The target is a coiled-coil domain-containing protein from Desulfovibrionaceae.

Target sequence: MTTTTFDSLGYVRKLEEAGFTRQQAEAQVEAMREQLEAQRTALQRELDKYDEASRRELATKGDVQDVRLEIEKVRAEVERVRAELKTDIEKVKYDLLKWQIGGWLALAAIMAKGFGWLGF

Starting minibinder sequence: SEELLEAIAARQREVDKIGLNVYKKSARQLRAVLLKILRKAGASEKQLAMVDEAHNVKMQAIKEAWAVAESDLPPAEFLAEMPKHMAKIARL

Computed backbone of the complex, before any changes:
């Protein structure tokens, strides 16, 4: 879960505009920050459990050599795709970066409008 | 190559369901904490309803993502569509 840094001040301001006192808004944002950190930890733990269970299942069901052969096939396919993408990348200018930056700015404006300026 | 896409998509469906379950539990915990804080502070019913509305919007987005994870979409379409749903949830 790659996320940007949580913007605590921006959310406090949005909550104040919705009618919460500064103290109420700050308490809410702190609870949100704490819950996001707890969510990140819980997600990592559950994904680690899934990965461990998958490795145990493979060890009990299959020939490790057969798994390694399949992994090598996947690696070969990934490398072929990467080569094709590198060729296509030379044809793509940084226009995607410009569109991505514009998209982030538009999204930020929409989120500010949706959470703060219109009220809930 | 189609066999590879099927394997990748199947694993990704399992991983996404795990993440959605964590998001659901986290959303419920946050709602409970926010309501507790605001009631102690004397918040109005309108202010409490704002917390419930935000919660319901997030839960609906999770429900929609779960439907995609359980759908019959071909592997390539699932791998293209599901990240949009997961990103939407992350913004809420």
């Amino acid at each position: 879960m790659t996320t940007t840094t949580f913007d605590s001040l921006g959310y406090v301001r949005k909550l104040e505009e919705a009618g919460f006192t500064r103290q109420q808004a700050e308490a809410q944002v702190e609870a949100m920050r704490e819950q996001l950190e707890a969510q990140r930890t819980a997600l990592q733990r559950e994904l680690d459990k899934y990965d461990e269970a998958s490795r145990r299942e493979l060890a009990t069901k299959g020939d490790v050599q057969d798994v390694r052969l399949e992994i090598e096939k996947v690696r070969a396919e990934v490398e072929r795709v990467r080569a094709e993408l590198k060729t296509d990348i030379e044809k793509v200018k940084y226009d995607l970066l410009k569109w991505q930056i514009g998209g982030w700015l538009a999204l930020a404006a929409i989120m500010a409008k949706g959470f703060g300026w219109l009220g809930f | 190559s189609e066999e590879l896409l099927e394997a990748i998509a199947a694993r990704q469906r399992e991983v996404d369901k795990i993440g959605l379950n964590v998001y659901k539990k986290s959303a419920r915990q946050l709602r409970a904490v926010l309501l507790k804080i605001l009631r102690k502070a004397g918040a109005s019913e309108k202010q409490l309803a704002m917390v419930d509305e935000a919660h319901n919007v997030k839960m609906q987005a999770i429900k929609e993502a779960w439907a995609v994870a359980e759908s019959d979409l071909p592997p390539a379409e699932f791998l293209a569509e599901m990240p949009k749903h997961m990103a939407k949830i992350a913004r809420l």

All structures here are computed, and each outcome is a prediction judged at the binding interface rather than a measurement.

What does V33K, in the binder's first helix, do to the starting design? It is predicted to stabilize the complex greatly. The start cannot be placed reliably on the target, whereas this design docks with K33 hydrogen-bonded to target Q35. Lysine's long, polar side chain probably supplies an anchor that valine cannot. This design becomes the template, the best so far, on which substitutions are made.

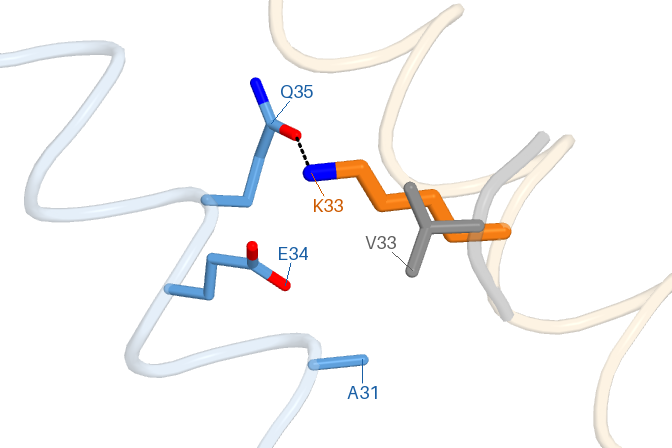
V33K near target A31, E34 and Q35, with the old side chain gray, the new one orange and target residues blue. Throughout, dashed lines are the polar contacts of just the one model drawn; the text goes by what most predictions agree on, which may be fewer bonds.

How does Q47I, in the second helix, fare? The design is predicted to bind far more weakly. Binder Q47 hydrogen-bonds to the backbone of target G19 and rests against F20, both in a loop. Isoleucine cannot make that side-chain bond, which may be why no dependable binding arrangement emerges. Q47 stays.

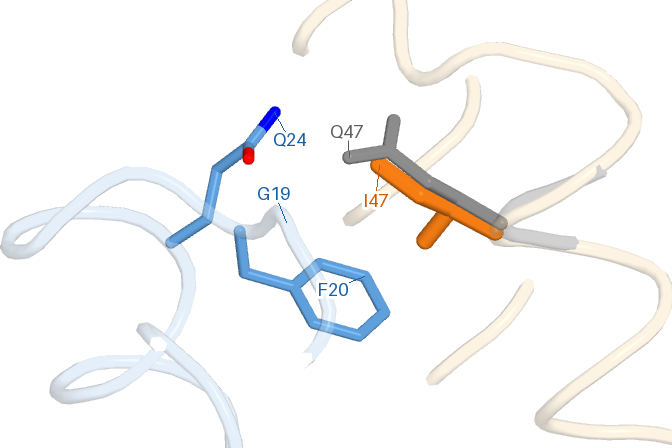
Q47I laid onto the earlier design's pose, beside target G19, F20 and Q24.

What follows when V22I adds a carbon in the first helix? Weaker binding is predicted, so valine is kept. Both side chains lie against target A42, L43 and E46, but the binder moves when isoleucine is present, suggesting a snug site with little spare room.

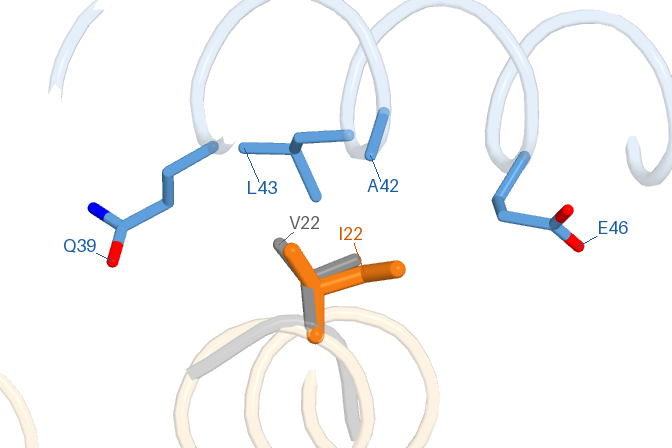
V22I among target A42, L43 and E46, with the old binder laid onto the new pose.

What is the effect of G19K, on the same helix? This design is predicted to bind more tightly. Glycine only grazes target L43, while lysine settles against it, presumably using its hydrocarbon stem. The binder also repositions, bringing its L4 against target K73, V74 and E77, so part of the gain may arise there. K19 joins K33 in the template.

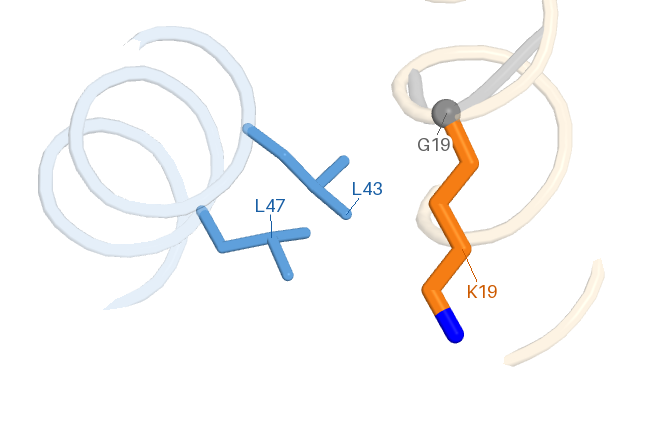
G19K beside target L43 and L47, with the old binder laid onto the new pose.

How does the complex respond to K46W, in the second helix? The substitution is predicted to destabilize it and is dropped. Lysine brushes target G114, and tryptophan merely brushes target A18. Meanwhile binder L4 loses target K73 and E77, and binder A41 loses target Q24. The large ring seems to find no surface that would repay those losses.

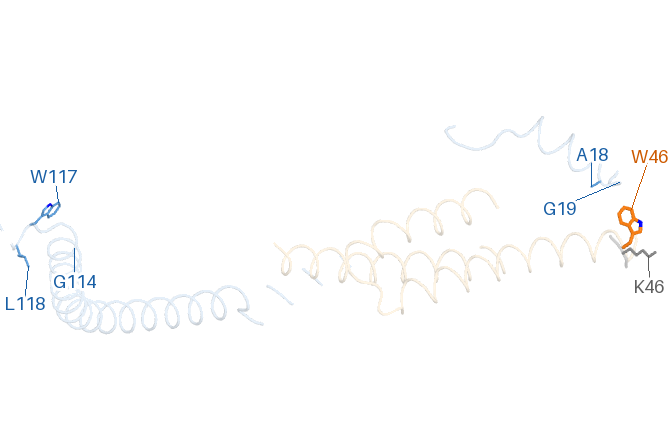
K46W with target A18, G19 and G114.

What happens with R11L, in the first helix? Binding is predicted to be much weaker. Binder R11 lies against target Y50 and forms a salt bridge with D51. Leucine keeps the tyrosine contact but has no charge to pair with aspartate, probably the main cost. The binder also shifts, and its L4 leaves target K73. Arginine remains.

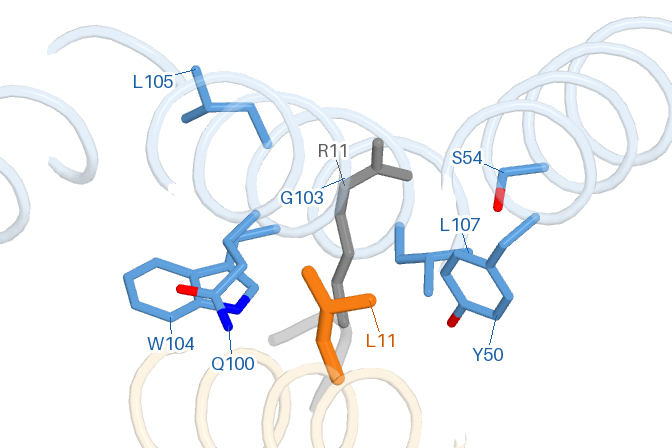
R11L with target residues including Y50 and S54.

What do L30S and K33Q in the first helix and S44T in a loop do together? They are predicted to destabilize the complex severely, and none is kept. In the template, L30 nestles against target A31, M32 and Q35, K33 bonds to Q35, and S44 has no consistent partner. The new design cannot be docked with confidence. Disturbing two neighboring interface positions is a likely cause, but the individual effects cannot be separated.

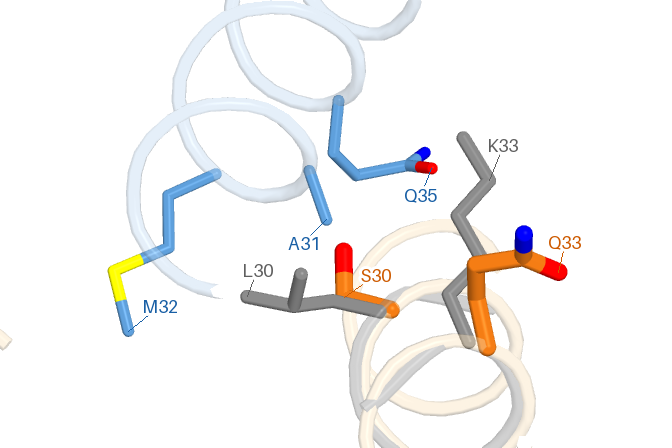
L30S and K33Q laid onto the earlier design's pose, near target A31, M32 and Q35.

Does E53L, in the second helix, alter binding? Predicted binding is about the same, and the template stands. Glutamate touches target I110, while leucine, although hydrophobic, finds no lasting partner. Binder L4 also loses target K73 and E77, so these contacts appear dispensable here.

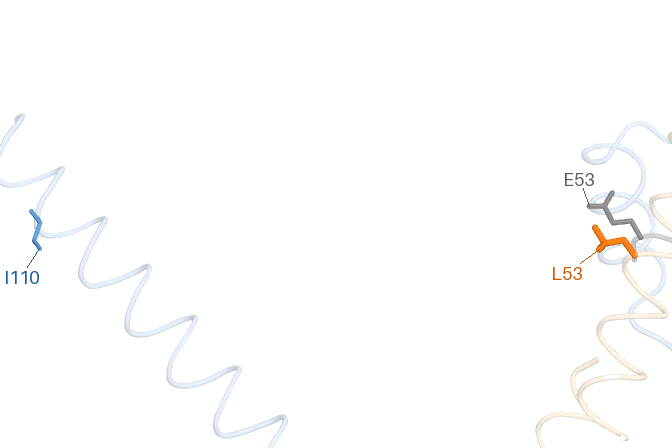
E53L beside target I110.

What about L79M, in the third helix? The complex is predicted to be about as stable as before. Leucine only skims target L85 and methionine makes no regular contact, which suggests a peripheral position. The binder shifts and its L4 parts from target K73 and E77, again at no evident cost. L79 is retained.

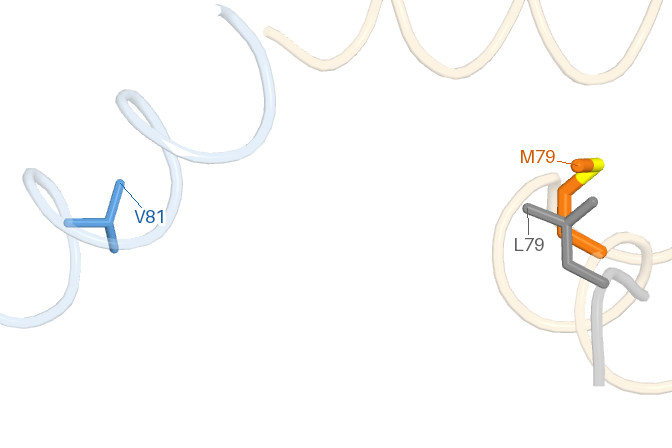
L79M with target V81.

How does an aromatic ring serve in R11Y? The design is predicted to bind more weakly and is set aside. Tyrosine still meets target Y50, but the salt bridge to D51 is gone. As the binder moves, its I18 gains target L47, while its L4 and V15 lose target K73 and Y50, respectively. The penalty is smaller than with leucine, yet both results point to the value of arginine's charge.

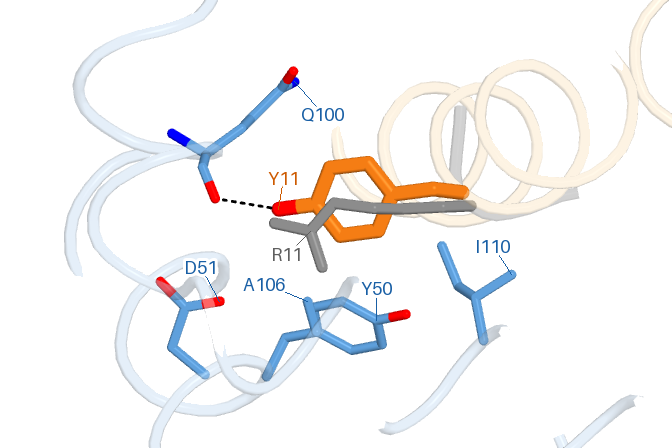
R11Y near target Y50 and D51, with the old binder laid onto the new pose.

What comes of I18N, in the first helix? A large destabilization is predicted, so isoleucine stays. Binder I18 fits against target E46 and Y50, whereas asparagine scarcely reaches E46. The binder moves, breaking the bridge from its R11 to target D51 and drawing its L4 off target K73 and E77. Hydrophobic bulk here probably helps hold the helix in place.

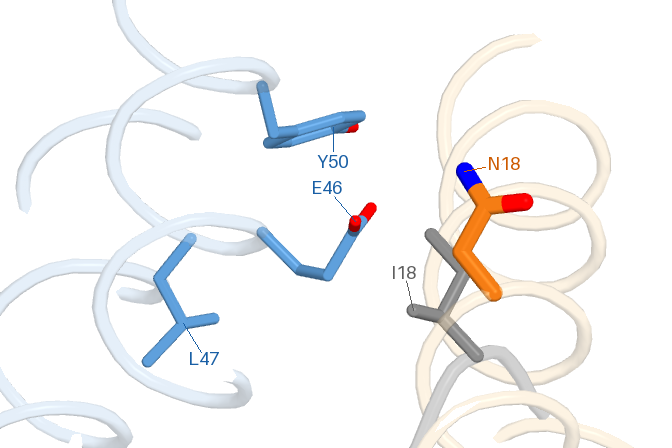
I18N among target E46, L47 and Y50.

Where does L30Y leave the design? It is predicted to bind more weakly than the template, which keeps leucine. Tyrosine contacts the same target residues, A31, M32 and Q35, but the binder is displaced: its I37 loses target A27, and its L4 loses target K73 and E77. The ring may be too bulky for this site.

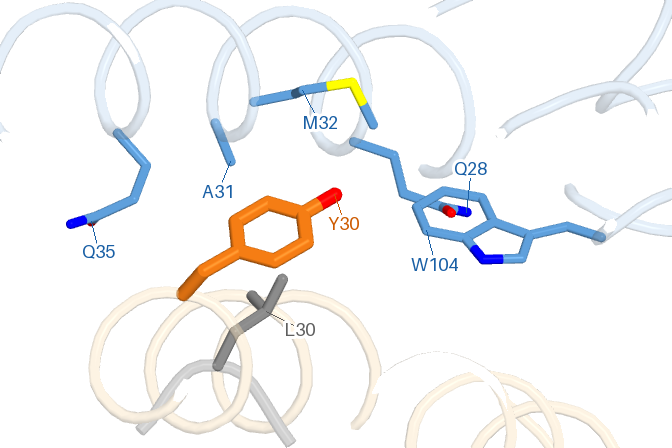
L30Y against target A31, M32 and Q35.

What does L4E do near the start of the first helix? It leaves predicted binding essentially unchanged and is not adopted. Leucine's packing against target K73, V74 and E77 gives way to a salt bridge with K73. Target Q24 also gains a hydrogen bond from binder Q47 and loses contact with binder A41. These exchanges appear to balance.

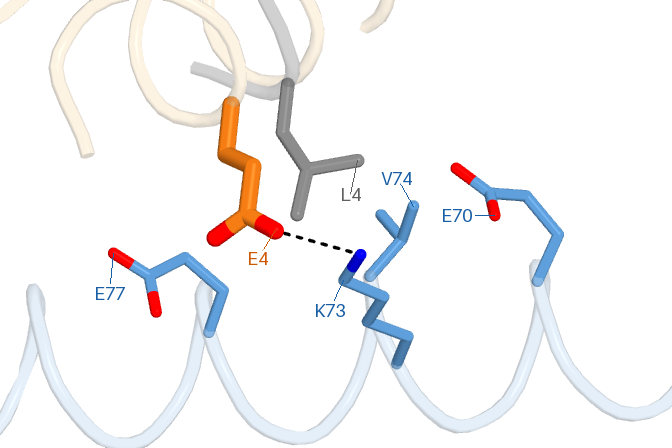
L4E with target K73, V74 and E77.

How does E53F compare with the template? It is predicted to destabilize the complex, so E53 stays. The side chain trades target I110 for K113, and the binder shifts. Binder S1, V15 and D16 gain contacts with target E77, L47 and W99, respectively, while binder V15 and I37 lose target Y50 and A27. These mixed changes do not clearly explain the result.

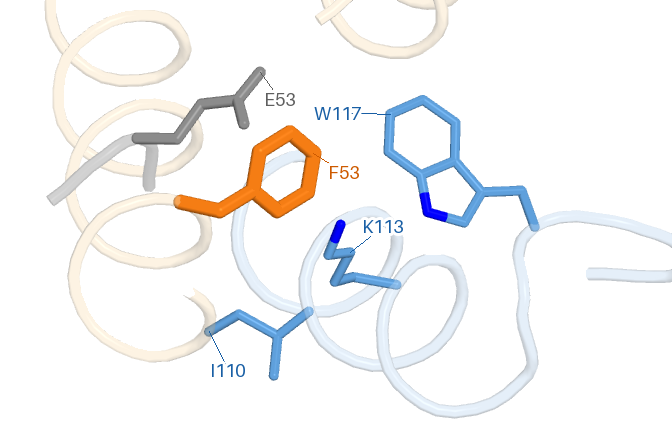
E53F near target I110, K113 and W117.

What is the joint effect of L4Y, A41L and K46R? Tighter binding is predicted, and all three enter the template. Binder Y4 lies against target E70 and K73, where leucine met K73, V74 and E77. At the first helix's other end, L41 keeps alanine's contact with target Q24 and adds Q23. Binder R46 gives up lysine's faint touch on target G114, and binder I37 loses target A27. Larger side chains at both ends of the helix may help, but no one substitution can be credited.

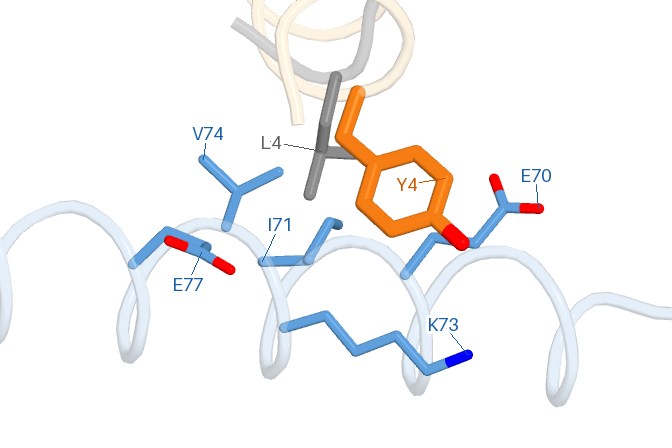
L4Y beside target E70, K73, V74 and E77.

What results from combining Y4E, K33V and Q47E? The design is predicted to bind far more weakly, with no trustworthy placement on the target, and is discarded. It removes the ring that meets target E70 and K73, the lysine that bonds to target Q35, and the amide that bonds to target G19 and Q24. Glutamate was tolerated at binder position 4 earlier, so positions 33 and 47 are the likelier causes, though this design does not isolate them.

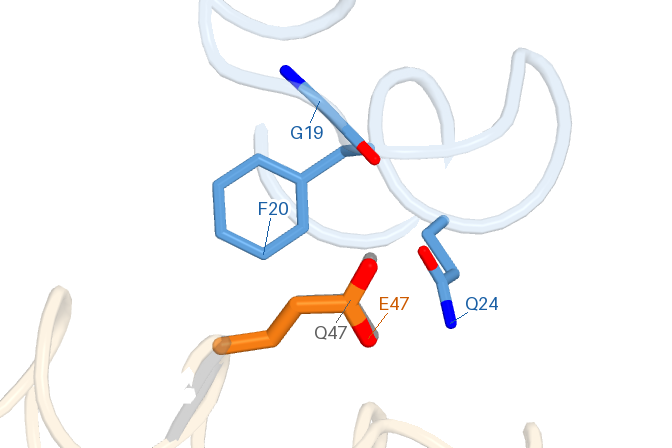
Q47E laid onto the earlier design's pose, near target G19, F20 and Q24.

What does the charge reversal E14K do in the first helix? Predicted stability hardly changes, and E14 is kept. Glutamate both touches target Y50 and hydrogen-bonds to it, while lysine preserves only the packing. That hydrogen bond therefore seems to contribute little.

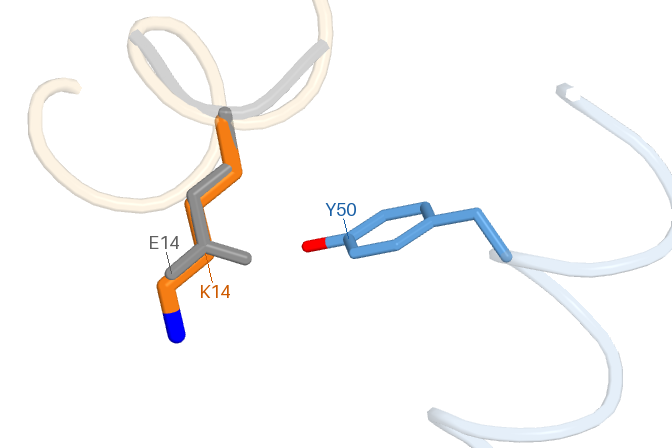
E14K next to target Y50.

How does M50I, in the second helix, turn out? The design is predicted to bind about as tightly as the template, which stays unchanged. Methionine reaches target A18 and F20, and isoleucine only F20, suggesting that hydrophobic contact with the ring is enough.

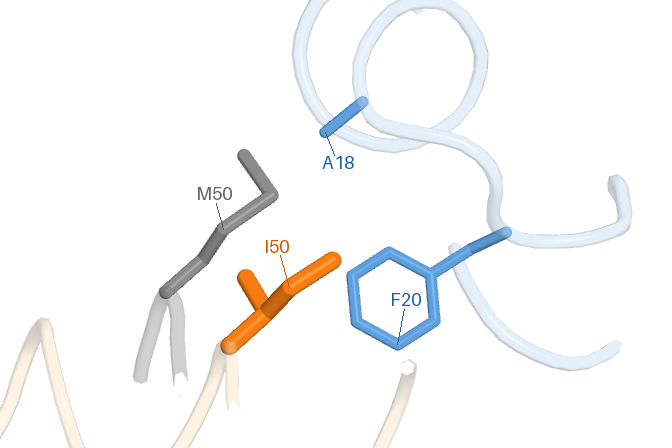
M50I with target A18 and F20.

The best design overall carries L4Y, G19K, V33K, A41L and K46R. It has a confidently modelled interface and is predicted to bind far more tightly than the start.

Final sequence: SEEYLEAIAARQREVDKIKLNVYKKSARQLRAKLLKILRKLGASERQLAMVDEAHNVKMQAIKEAWAVAESDLPPAEFLAEMPKHMAKIARL

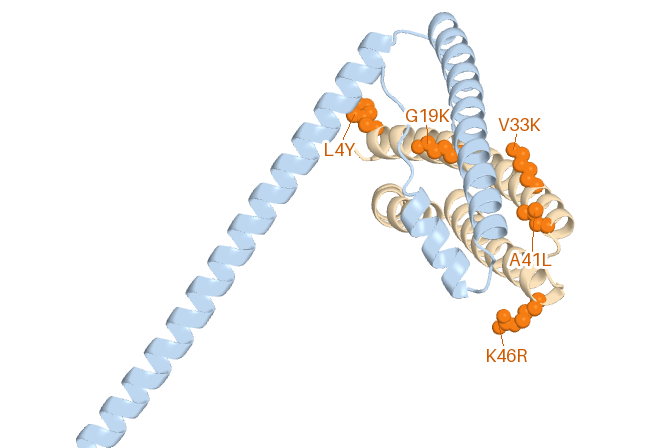
The whole final complex, with the target pale blue, the binder pale orange and side chains that differ from the start as orange spheres.

For this target, the predictions favor a long first helix that combines polar anchors with well-fitted hydrophobic side chains, supported by the second helix. The anchors are binder R11, whose charge pairs with target D51; binder K33, a long hydrogen-bond donor to target Q35; and binder Q47, whose amide engages target G19 and Q24. Binder S26 and Q29 also bond to target Q35, though neither is varied here.

Packing favors binder I18 against target E46 and Y50, the stem of binder K19 against target L43, compact binder V22 among target A42, L43 and E46, and binder L30 against target A31, M32 and Q35. Binder Y4, L41 and R46 are favored as a group, while positions 4, 14, 50 and 79 tolerate some change. The predictions argue against removing the anchors' charge or hydrogen bonds, placing a small polar residue at 18, enlarging 22 or 30, and adding aromatic bulk at 46 or 53.